A binder to this site on the bacterial 50S ribosomal protein L7/L12 had to reconcile several kinds of chemistry: a strand edge offering backbone hydrogen bonds, a patch of prolines and aromatic rings, and a polar, partly charged rim. All structures and binding outcomes described here were predicted rather than measured.

Target sequence: MSELPEKQAKRLKSLLQEAETNLAAAKELLMSLLGEDDQVITNFNQNGEDISGKVIEGIFDGQMMIGPDGKNYPVPANYASKSKLVEGDTLKLTISDDGSFIYKQIGPVERRQIIGTLITRDGSFFVEANGREYRILLASVTYFKIRVGDQVTIIIPENNADAHWAAVEASL

Starting minibinder: QELYEYYIIFSPEEFDRVDEIEQFARDNGYEYEYDENDGVLSLRIPEDGRRYLRKLGYVLYRFED

Structure prediction before any mutation:
């Protein structure tokens, strides 16, 4: 029995995973372009100098920080995945005099871990666990090098049965 | 000189500018990593490097514990 069919299958799985990652990245890119009407604060000059020197407390929604003004503040996705920020965490944002965004986690939610399976749906990555699907950041897929079908330990809020997002703890 | 990890988030239109920052990091020996899937560049740079990039118009993100 030749090893070539098994090597070709492994190569094909790798190519499929790469394609799924590219599709997720393209979808995020498209949503960024289409979301210009949704106010995302990316430069302190967008609201004039009103926000320079400001300290804002907000809630991590699984992807961004939602401020008390209802506006979305970007959180670098690779930091969020590496640091395992969880939906509901309280963050403090300090906007420096020169407009740098300085985040501090000031109120982590209670967490629990569950094991699920990485899936893809509609160009986004989810972990299916206990009859539910939790969305995860693309950055978590790439950082932890998980592939569709892998078992994954995820972190979810202990006290939020309606959470939509999970952080990735580790692949199995 | 103390180094901090900073992040820059690039919009799709800014992809060509990533090379400029990577060259800056290489020229100064700073550690950097670009994640093209998320459009995020991480850099370990001192405050002088942060100020330089800010003067070029880049918004920098940092996290404190």
């Amino acid at each position: 029995m030749s090893e070539l069919p098994e090597k070709q299958a492994k190569r094909l799985k790798s190519l499929l995973q790469e394609a799924e990652t590219n599709l997720a990245a393209a979808k995020e890119l498209l949503m960024s372009l289409l979301g210009e009407d949704d106010q995302v604060i990316t430069n302190f000059n967008q609201n004039g100098e009103d926000i320079s020197g400001k300290v804002i407390e907000g809630i991590f929604d699984g992807q961004m920080m939602i401020g008390p003004d209802g506006k979305n503040y970007p959180v670098p996705a690779n930091y969020a995945s590496k640091s395992k920020l969880v939906e509901g965490d309280t963050l403090k944002l300090t906007i420096s005099d020169d407009g740098s965004f300085i985040y501090k986690q000031i109120g982590p939610v209670e967490r629990r871990q569950i094991i699920g399976t990485l899936i893809t749906r509609d160009g986004s990555f989810f972990v299916e666990a206990n009859g539910r699907e939790y969305r995860i950041l693309l950055a978590s897929v790439t950082y932890f090098k998980i592939r569709v079908g892998d078992q994954v330990t995820i972190i979810i809020p202990e006290n939020n049965a309606d959470a939509h997002w999970a952080a990735v703890e580790a692949s199995l | 000189q103390e180094l901090y990890e900073y992040y820059i988030i690039f919009s799709p239109e800014e992809f060509d500018r990533v090379d400029e920052i990577e060259q800056f990091a290489r020229d100064n020996g700073y550690e950097y990593e670009y994640d093209e899937n998320d459009g995020v560049l991480s850099l370990r740079i001192p405050e002088d490097g942060r100020r330089y990039l800010r003067k070029l118009g880049y918004v920098l993100y940092r996290f404190e514990d």

This 65-residue design, the first incumbent, paired its fourth strand with target Phe101 and Tyr103 and rested its first against target Pro76.

## Candidate 1

As a result of Asp35→His, Arg50→Ala, Glu64→Ser and Asp65→Ser, predicted affinity decreased. His35 gained a hydrogen bond to target Asn78, but Ala50 gave up the second helix's salt bridge to target Asp98, although binder Arg54 formed another. Ser64 lost the packing against target Ile102 and Lys104. No single cause was isolated.

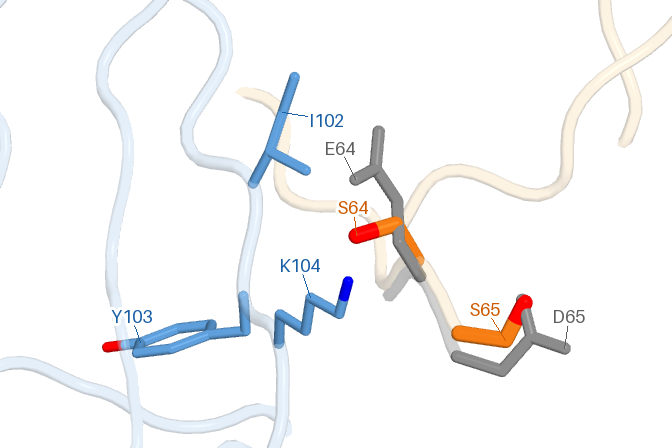
Glu64→Ser and Asp65→Ser, with old side chains gray, new ones orange, and target Ile102, Tyr103 and Lys104 blue. Here and below, any dashes link polar atoms that lie close in one sampled model; the description keeps to bonds found in a majority of the models.

## Candidate 2

Once Ile9→Met was introduced, the modelled interaction persisted essentially unaltered. The longer first-strand side chain reached target Pro74 and Val75 as well as Pro76, but wider coverage alone did not displace the incumbent.

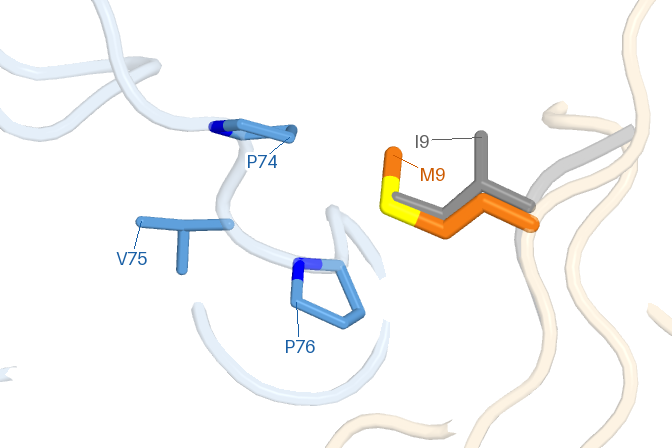
Ile9→Met beside target Pro74, Val75 and Pro76.

## Candidate 3

Val40→Ser, Arg54→Tyr, Val59→Leu and Glu64→Met were expected to weaken binding greatly. The original residues had touched target Asn78, Asp98, Phe101 and Lys104, respectively. The variant could not be placed reliably, leaving the cause unresolved.

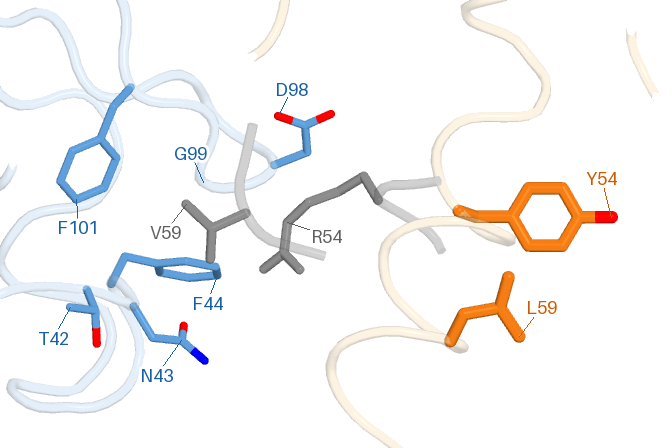
Arg54→Tyr and Val59→Leu, overlaid on the earlier pose, near target Asp98 and Phe101.

## Candidate 4

Given Ile9→Met, Asp38→Asn, Val40→Ile and Arg62→Met, the variant was expected to surpass the incumbent in binding, and all four were carried forward. In the third strand, the larger Ile40 extended its packing from target Asn78 to Pro76 and Ala77, while Met9 again spanned target Pro74 to Pro76. Asn38 stayed against target Ala139, and Met62 preserved the strand pairing.

Elsewhere, binder Tyr7 and Asp35 gained hydrogen bonds to target Lys82 and Asn78, respectively. Fuller nonpolar packing may have helped, but Met9 alone had been neutral and the other replacements were not isolated.

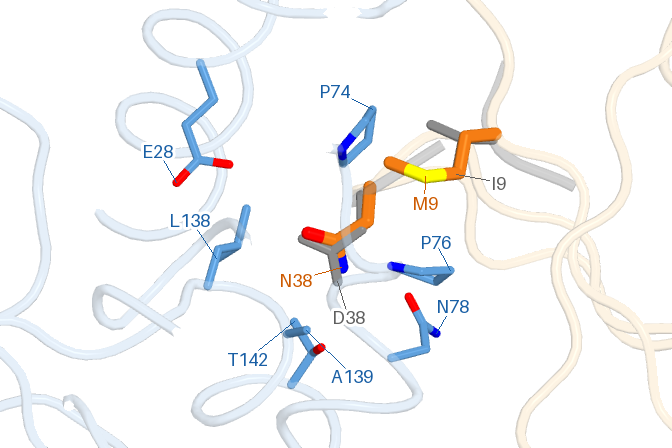
Asp38→Asn and Ile9→Met with target Pro74, Pro76, Asn78 and Ala139.

## Candidate 5

In the variant with Glu5→Ile, Arg50→Lys, Leu60→Pro and Phe63→Lys, predicted recognition of the target was far poorer. No dependable complex emerged. Proline lacks the amide hydrogen used in strand pairing, Lys63 brought charge to a nonpolar contact, and Ile5 could not form a salt bridge with target Lys82; any of these might have contributed.

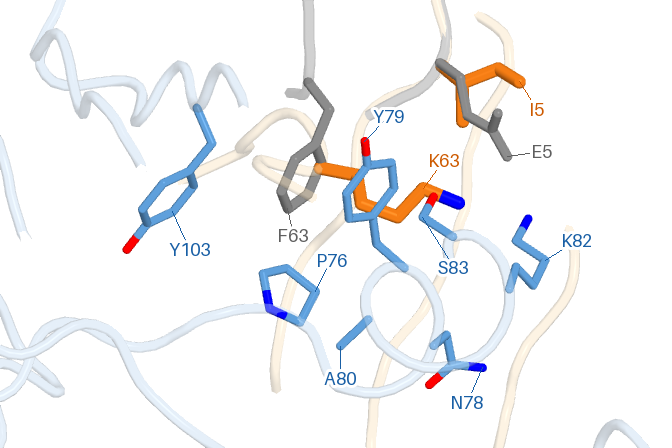
Phe63→Lys and Glu5→Ile, overlaid on the earlier pose, near target Tyr79, Lys82 and Tyr103.

## Candidate 6

Per the model, binding after Tyr7→Gln, Ile40→Val, Leu60→Ile and Asp65→Ser moved downward relative to the incumbent. Gln7 kept target Pro76 but lost Tyr79 and Lys82, Val40 withdrew to target Asn78, and binder Glu5 lost its salt bridge. Contacts at binder positions 60 and 65 were unchanged, so thinner packing at 7 and 40 was a plausible cause.

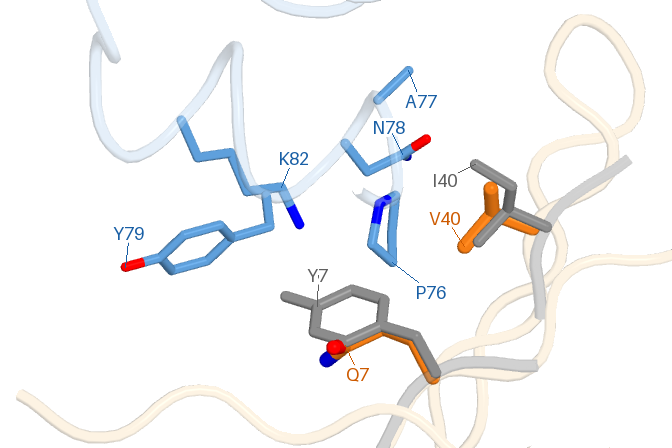
Tyr7→Gln and Ile40→Val beside target Pro76 to Tyr79 and Lys82.

## Candidate 7

As a result of Phe63→Arg, computed affinity decreased sharply. This fourth-strand ring had nestled among target Val75, Pro76, Tyr79 and Tyr103. With arginine the binder had no convincing placement, probably because the hydrophobic pocket could not compensate for burying a charge.

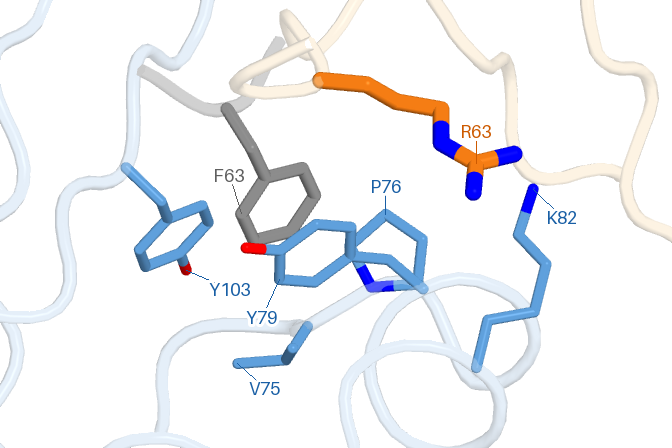
Phe63→Arg, overlaid on the earlier pose, among target Val75, Pro76, Tyr79 and Tyr103.

## Candidate 8

Once Asp35→His, Met62→Phe, Phe63→Leu and Glu64→Val were introduced, the predicted interaction weakened severely. They altered a residue hydrogen-bonded to target Asn78 and the whole stretch lying against target Tyr103. The resulting complex was too uncertain to separate their effects.

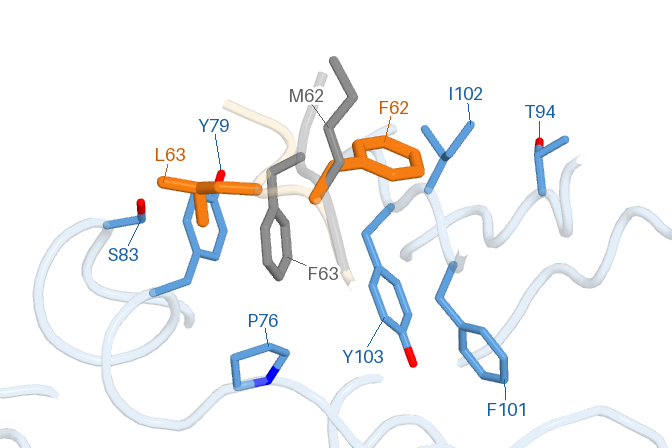
Phe63→Leu and Met62→Phe, overlaid on the earlier pose, near target Tyr79, Phe101 and Tyr103.

## Candidate 9

Glu13→Asp was expected to leave binding much as it was, and was not retained. This first-helix position kept its charge and made no lasting contact with the target in either form.

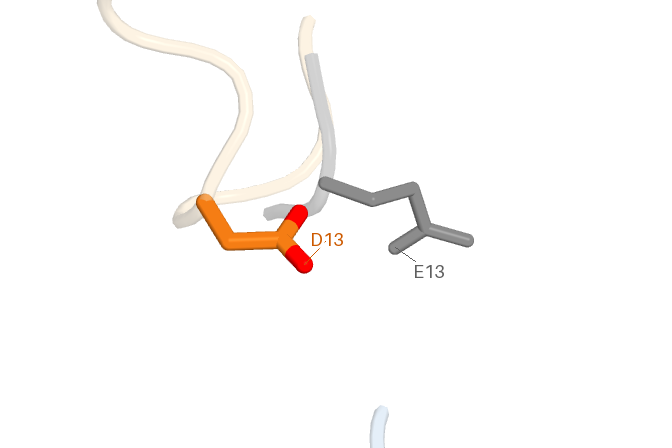
Glu13→Asp, with the old binder overlaid on the new pose and no target residue near enough to draw.

## Candidate 10

Given Phe63→Met, the variant was expected to fall far short of the incumbent. Methionine kept target Tyr79 and Tyr103 but exchanged Val75 and Pro76 for Lys104 and Gln105, and binder Tyr7 lost its hydrogen bond. A flexible nonpolar chain apparently could not fill the pocket as the ring had.

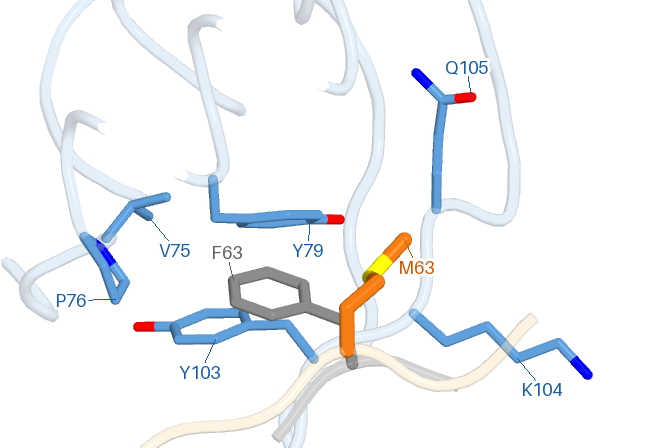
Phe63→Met with target Val75, Pro76, Tyr79 and Tyr103 to Gln105.

## Candidate 11

In the Phe15→Val variant, predicted recognition of the target was intact. The smaller first-helix side chain no longer reached target Leu29, suggesting that this contact contributed little. The incumbent remained.

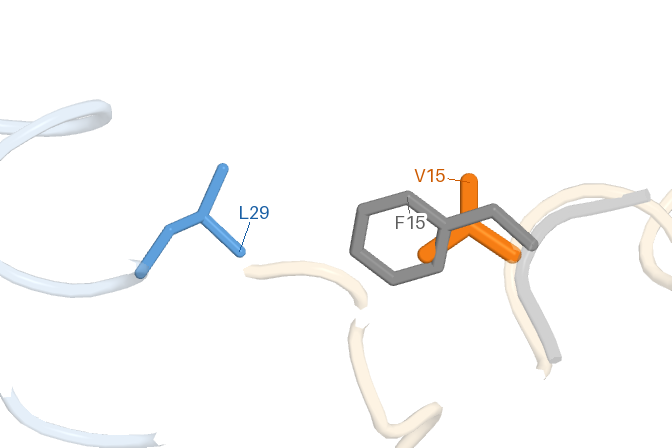
Phe15→Val beside target Leu29.

## Candidate 12

Per the model, binding after Phe15→Leu, Gly57→Gln, Phe63→Trp and Asp65→Trp moved steeply downward. No reliable arrangement was found. Trp63 may have been too bulky for the pocket by target Tyr79, or the binder's loop may have needed the flexibility of Gly57.

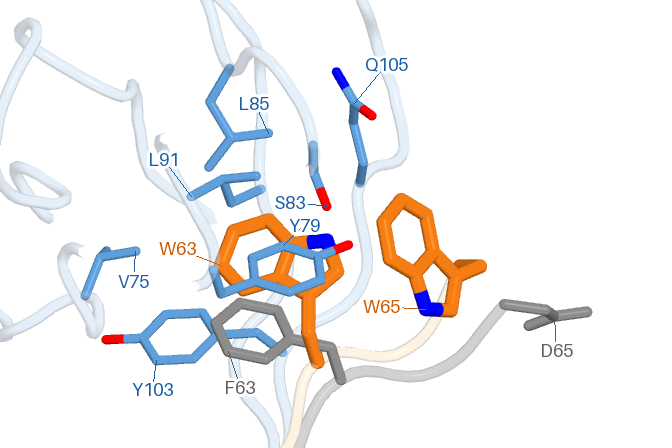
Phe63→Trp and Asp65→Trp, overlaid on the earlier pose, near target Tyr79, Tyr103 and Gln105.

## Candidate 13

As a result of Leu60→Arg, predicted affinity decreased greatly, and the binder's position became uncertain. Leu60 had bonded to target Phe101 through its backbone, which arginine shares, so that contact did not explain the loss. A long, charged side chain may have disturbed the fourth strand's seating.

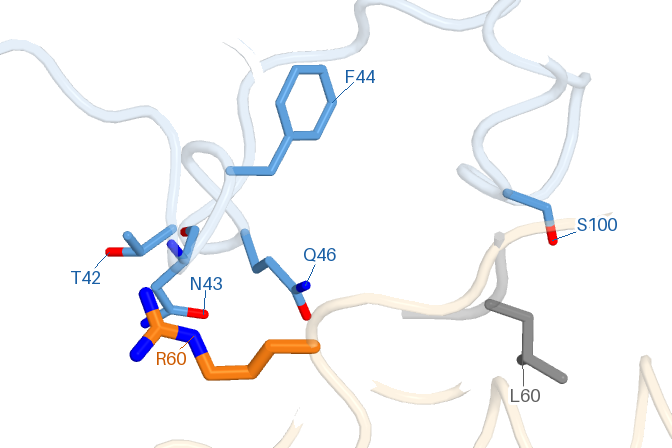
Leu60→Arg, overlaid on the earlier pose, near target Asn43, Phe44 and Ser100.

## Candidate 14

Once Glu64→Trp was introduced, the modelled interaction weakened. Just beyond the fourth strand, tryptophan retained the packing against target Ile102 and Lys104 and the backbone bond to Tyr103. Binder Arg50 regained a hydrogen bond while Tyr7 lost one. These contacts gave no clear explanation, though removing an acid near target Lys104 may have mattered.

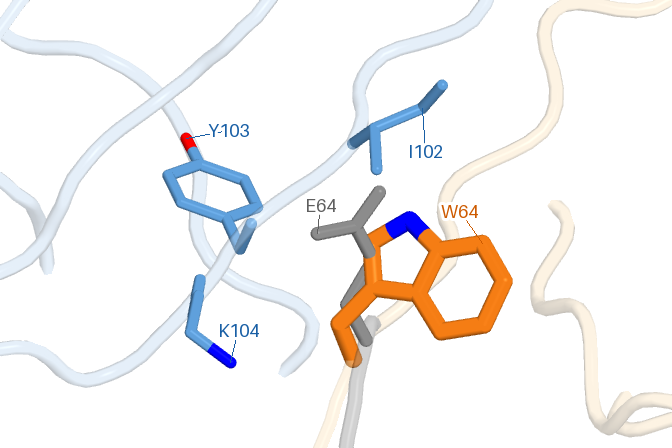
Glu64→Trp beside target Ile102, Tyr103 and Lys104.

## Candidate 15

Phe63→Ile was expected to weaken binding greatly. Isoleucine touched only target Tyr79, abandoning Val75, Pro76 and Tyr103. Although hydrophobic, the short, branched chain seemed unable to span the pocket.

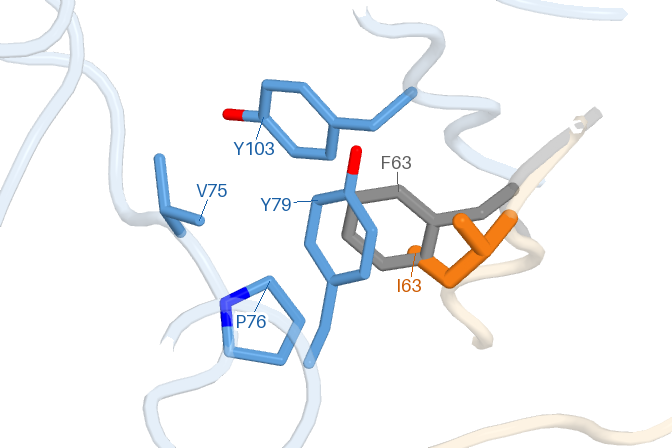
Phe63→Ile among target Val75, Pro76, Tyr79 and Tyr103.

## Candidate 16

Given Val59→Gln, the variant was expected to surpass the incumbent in binding, and it took the incumbent's place. In the loop before the fourth strand, valine had simply rested against target Phe101. Glutamine kept that contact and added hydrogen bonds to the backbone of target Ile41, Gly99 and Phe101, its amide probably satisfying polar groups that valine could not.

Nearby, binder Arg50 and Arg51 gained salt bridges to target Asp97, and binder Arg54 gained a hydrogen bond to target Asn43.

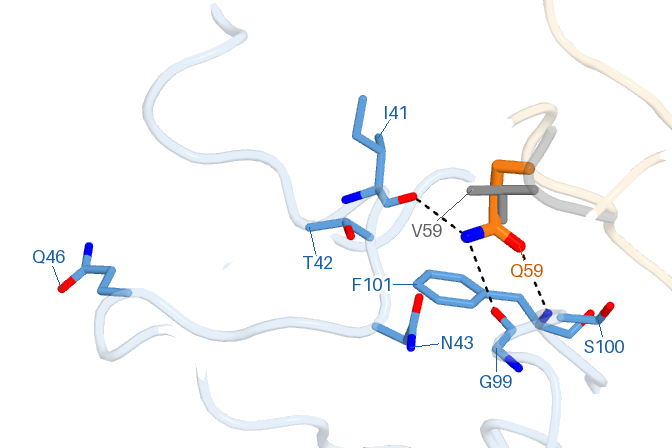
Val59→Gln with target Ile41, Asn43, Gly99 and Phe101.

## Candidate 17

In the variant with Pro12→Ile, Asp35→Glu, Arg54→Met and Phe63→Ile, predicted recognition was far poorer. Ile12 still met target Leu33, but Glu35 only grazed target Asn78, and Met54 lost the hydrogen bonds to target Asn43 and Asp98. Ile63 again reached only target Tyr79 and, judging by its earlier effect alone, could have caused much of the decline.

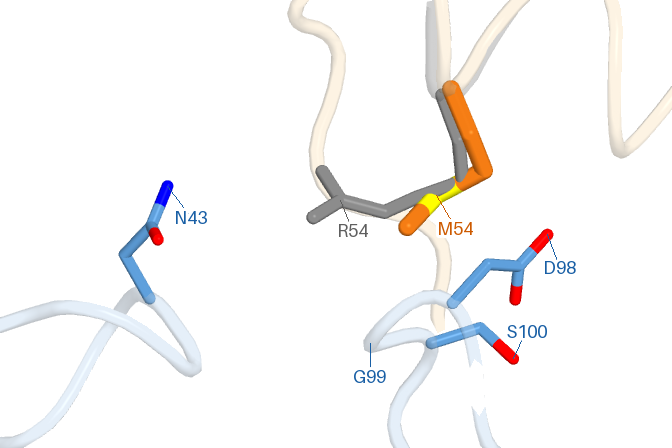
Arg54→Met beside target Asn43, Asp98, Gly99 and Ser100.

## Candidate 18

Per the model, binding after Phe63→Met, now alongside Gln59, moved downward relative to the incumbent. Methionine again held target Tyr79 and Tyr103 while losing Val75 and Pro76, and binder Ile40 also left target Pro76. The penalty was milder than in candidate 10, perhaps because Gln59 helped anchor the binder.

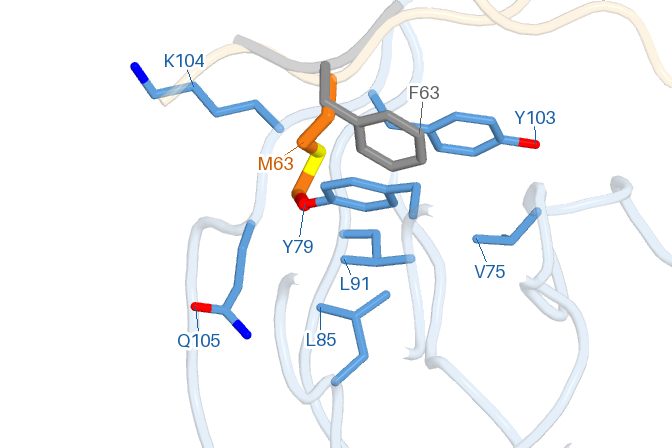
Phe63→Met with target Val75, Tyr79 and Tyr103.

## The resulting design

Candidate 16 was the best overall, with far better predicted binding than the start. It carried Ile9→Met, Asp38→Asn, Val40→Ile, Val59→Gln and Arg62→Met.

Final sequence: QELYEYYIMFSPEEFDRVDEIEQFARDNGYEYEYDENNGILSLRIPEDGRRYLRKLGYQLYMFED

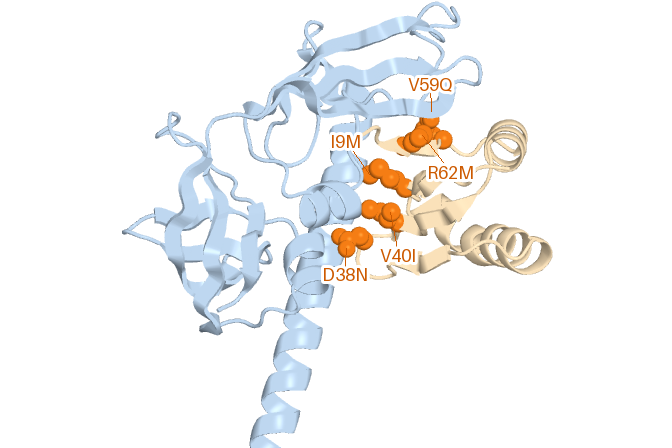
The final complex, with the target pale blue, the binder pale orange and side chains that differ from the start as orange spheres.

The predictions favored a binder whose residues 60 to 64 paired with the backbone of target Phe101 and Tyr103, setting binder Phe63 among target Val75, Pro76, Tyr79 and Tyr103. Around target Pro76, they favored the aromatic and aliphatic cover of binder Tyr7, Met9, Ile40 and Tyr61, although no individual benefit was established for these. At the rim, they favored glutamine at binder position 59 to engage the target backbone, accompanied by arginines at 50, 51 and 54 facing target Asp97 and Asp98.

Binder positions 13 and 15 tolerated the single replacements tried. The predictions disfavored arginine at 60, tryptophan at 64, and every candidate that removed Phe63, whether for a charged, aliphatic or larger aromatic side chain.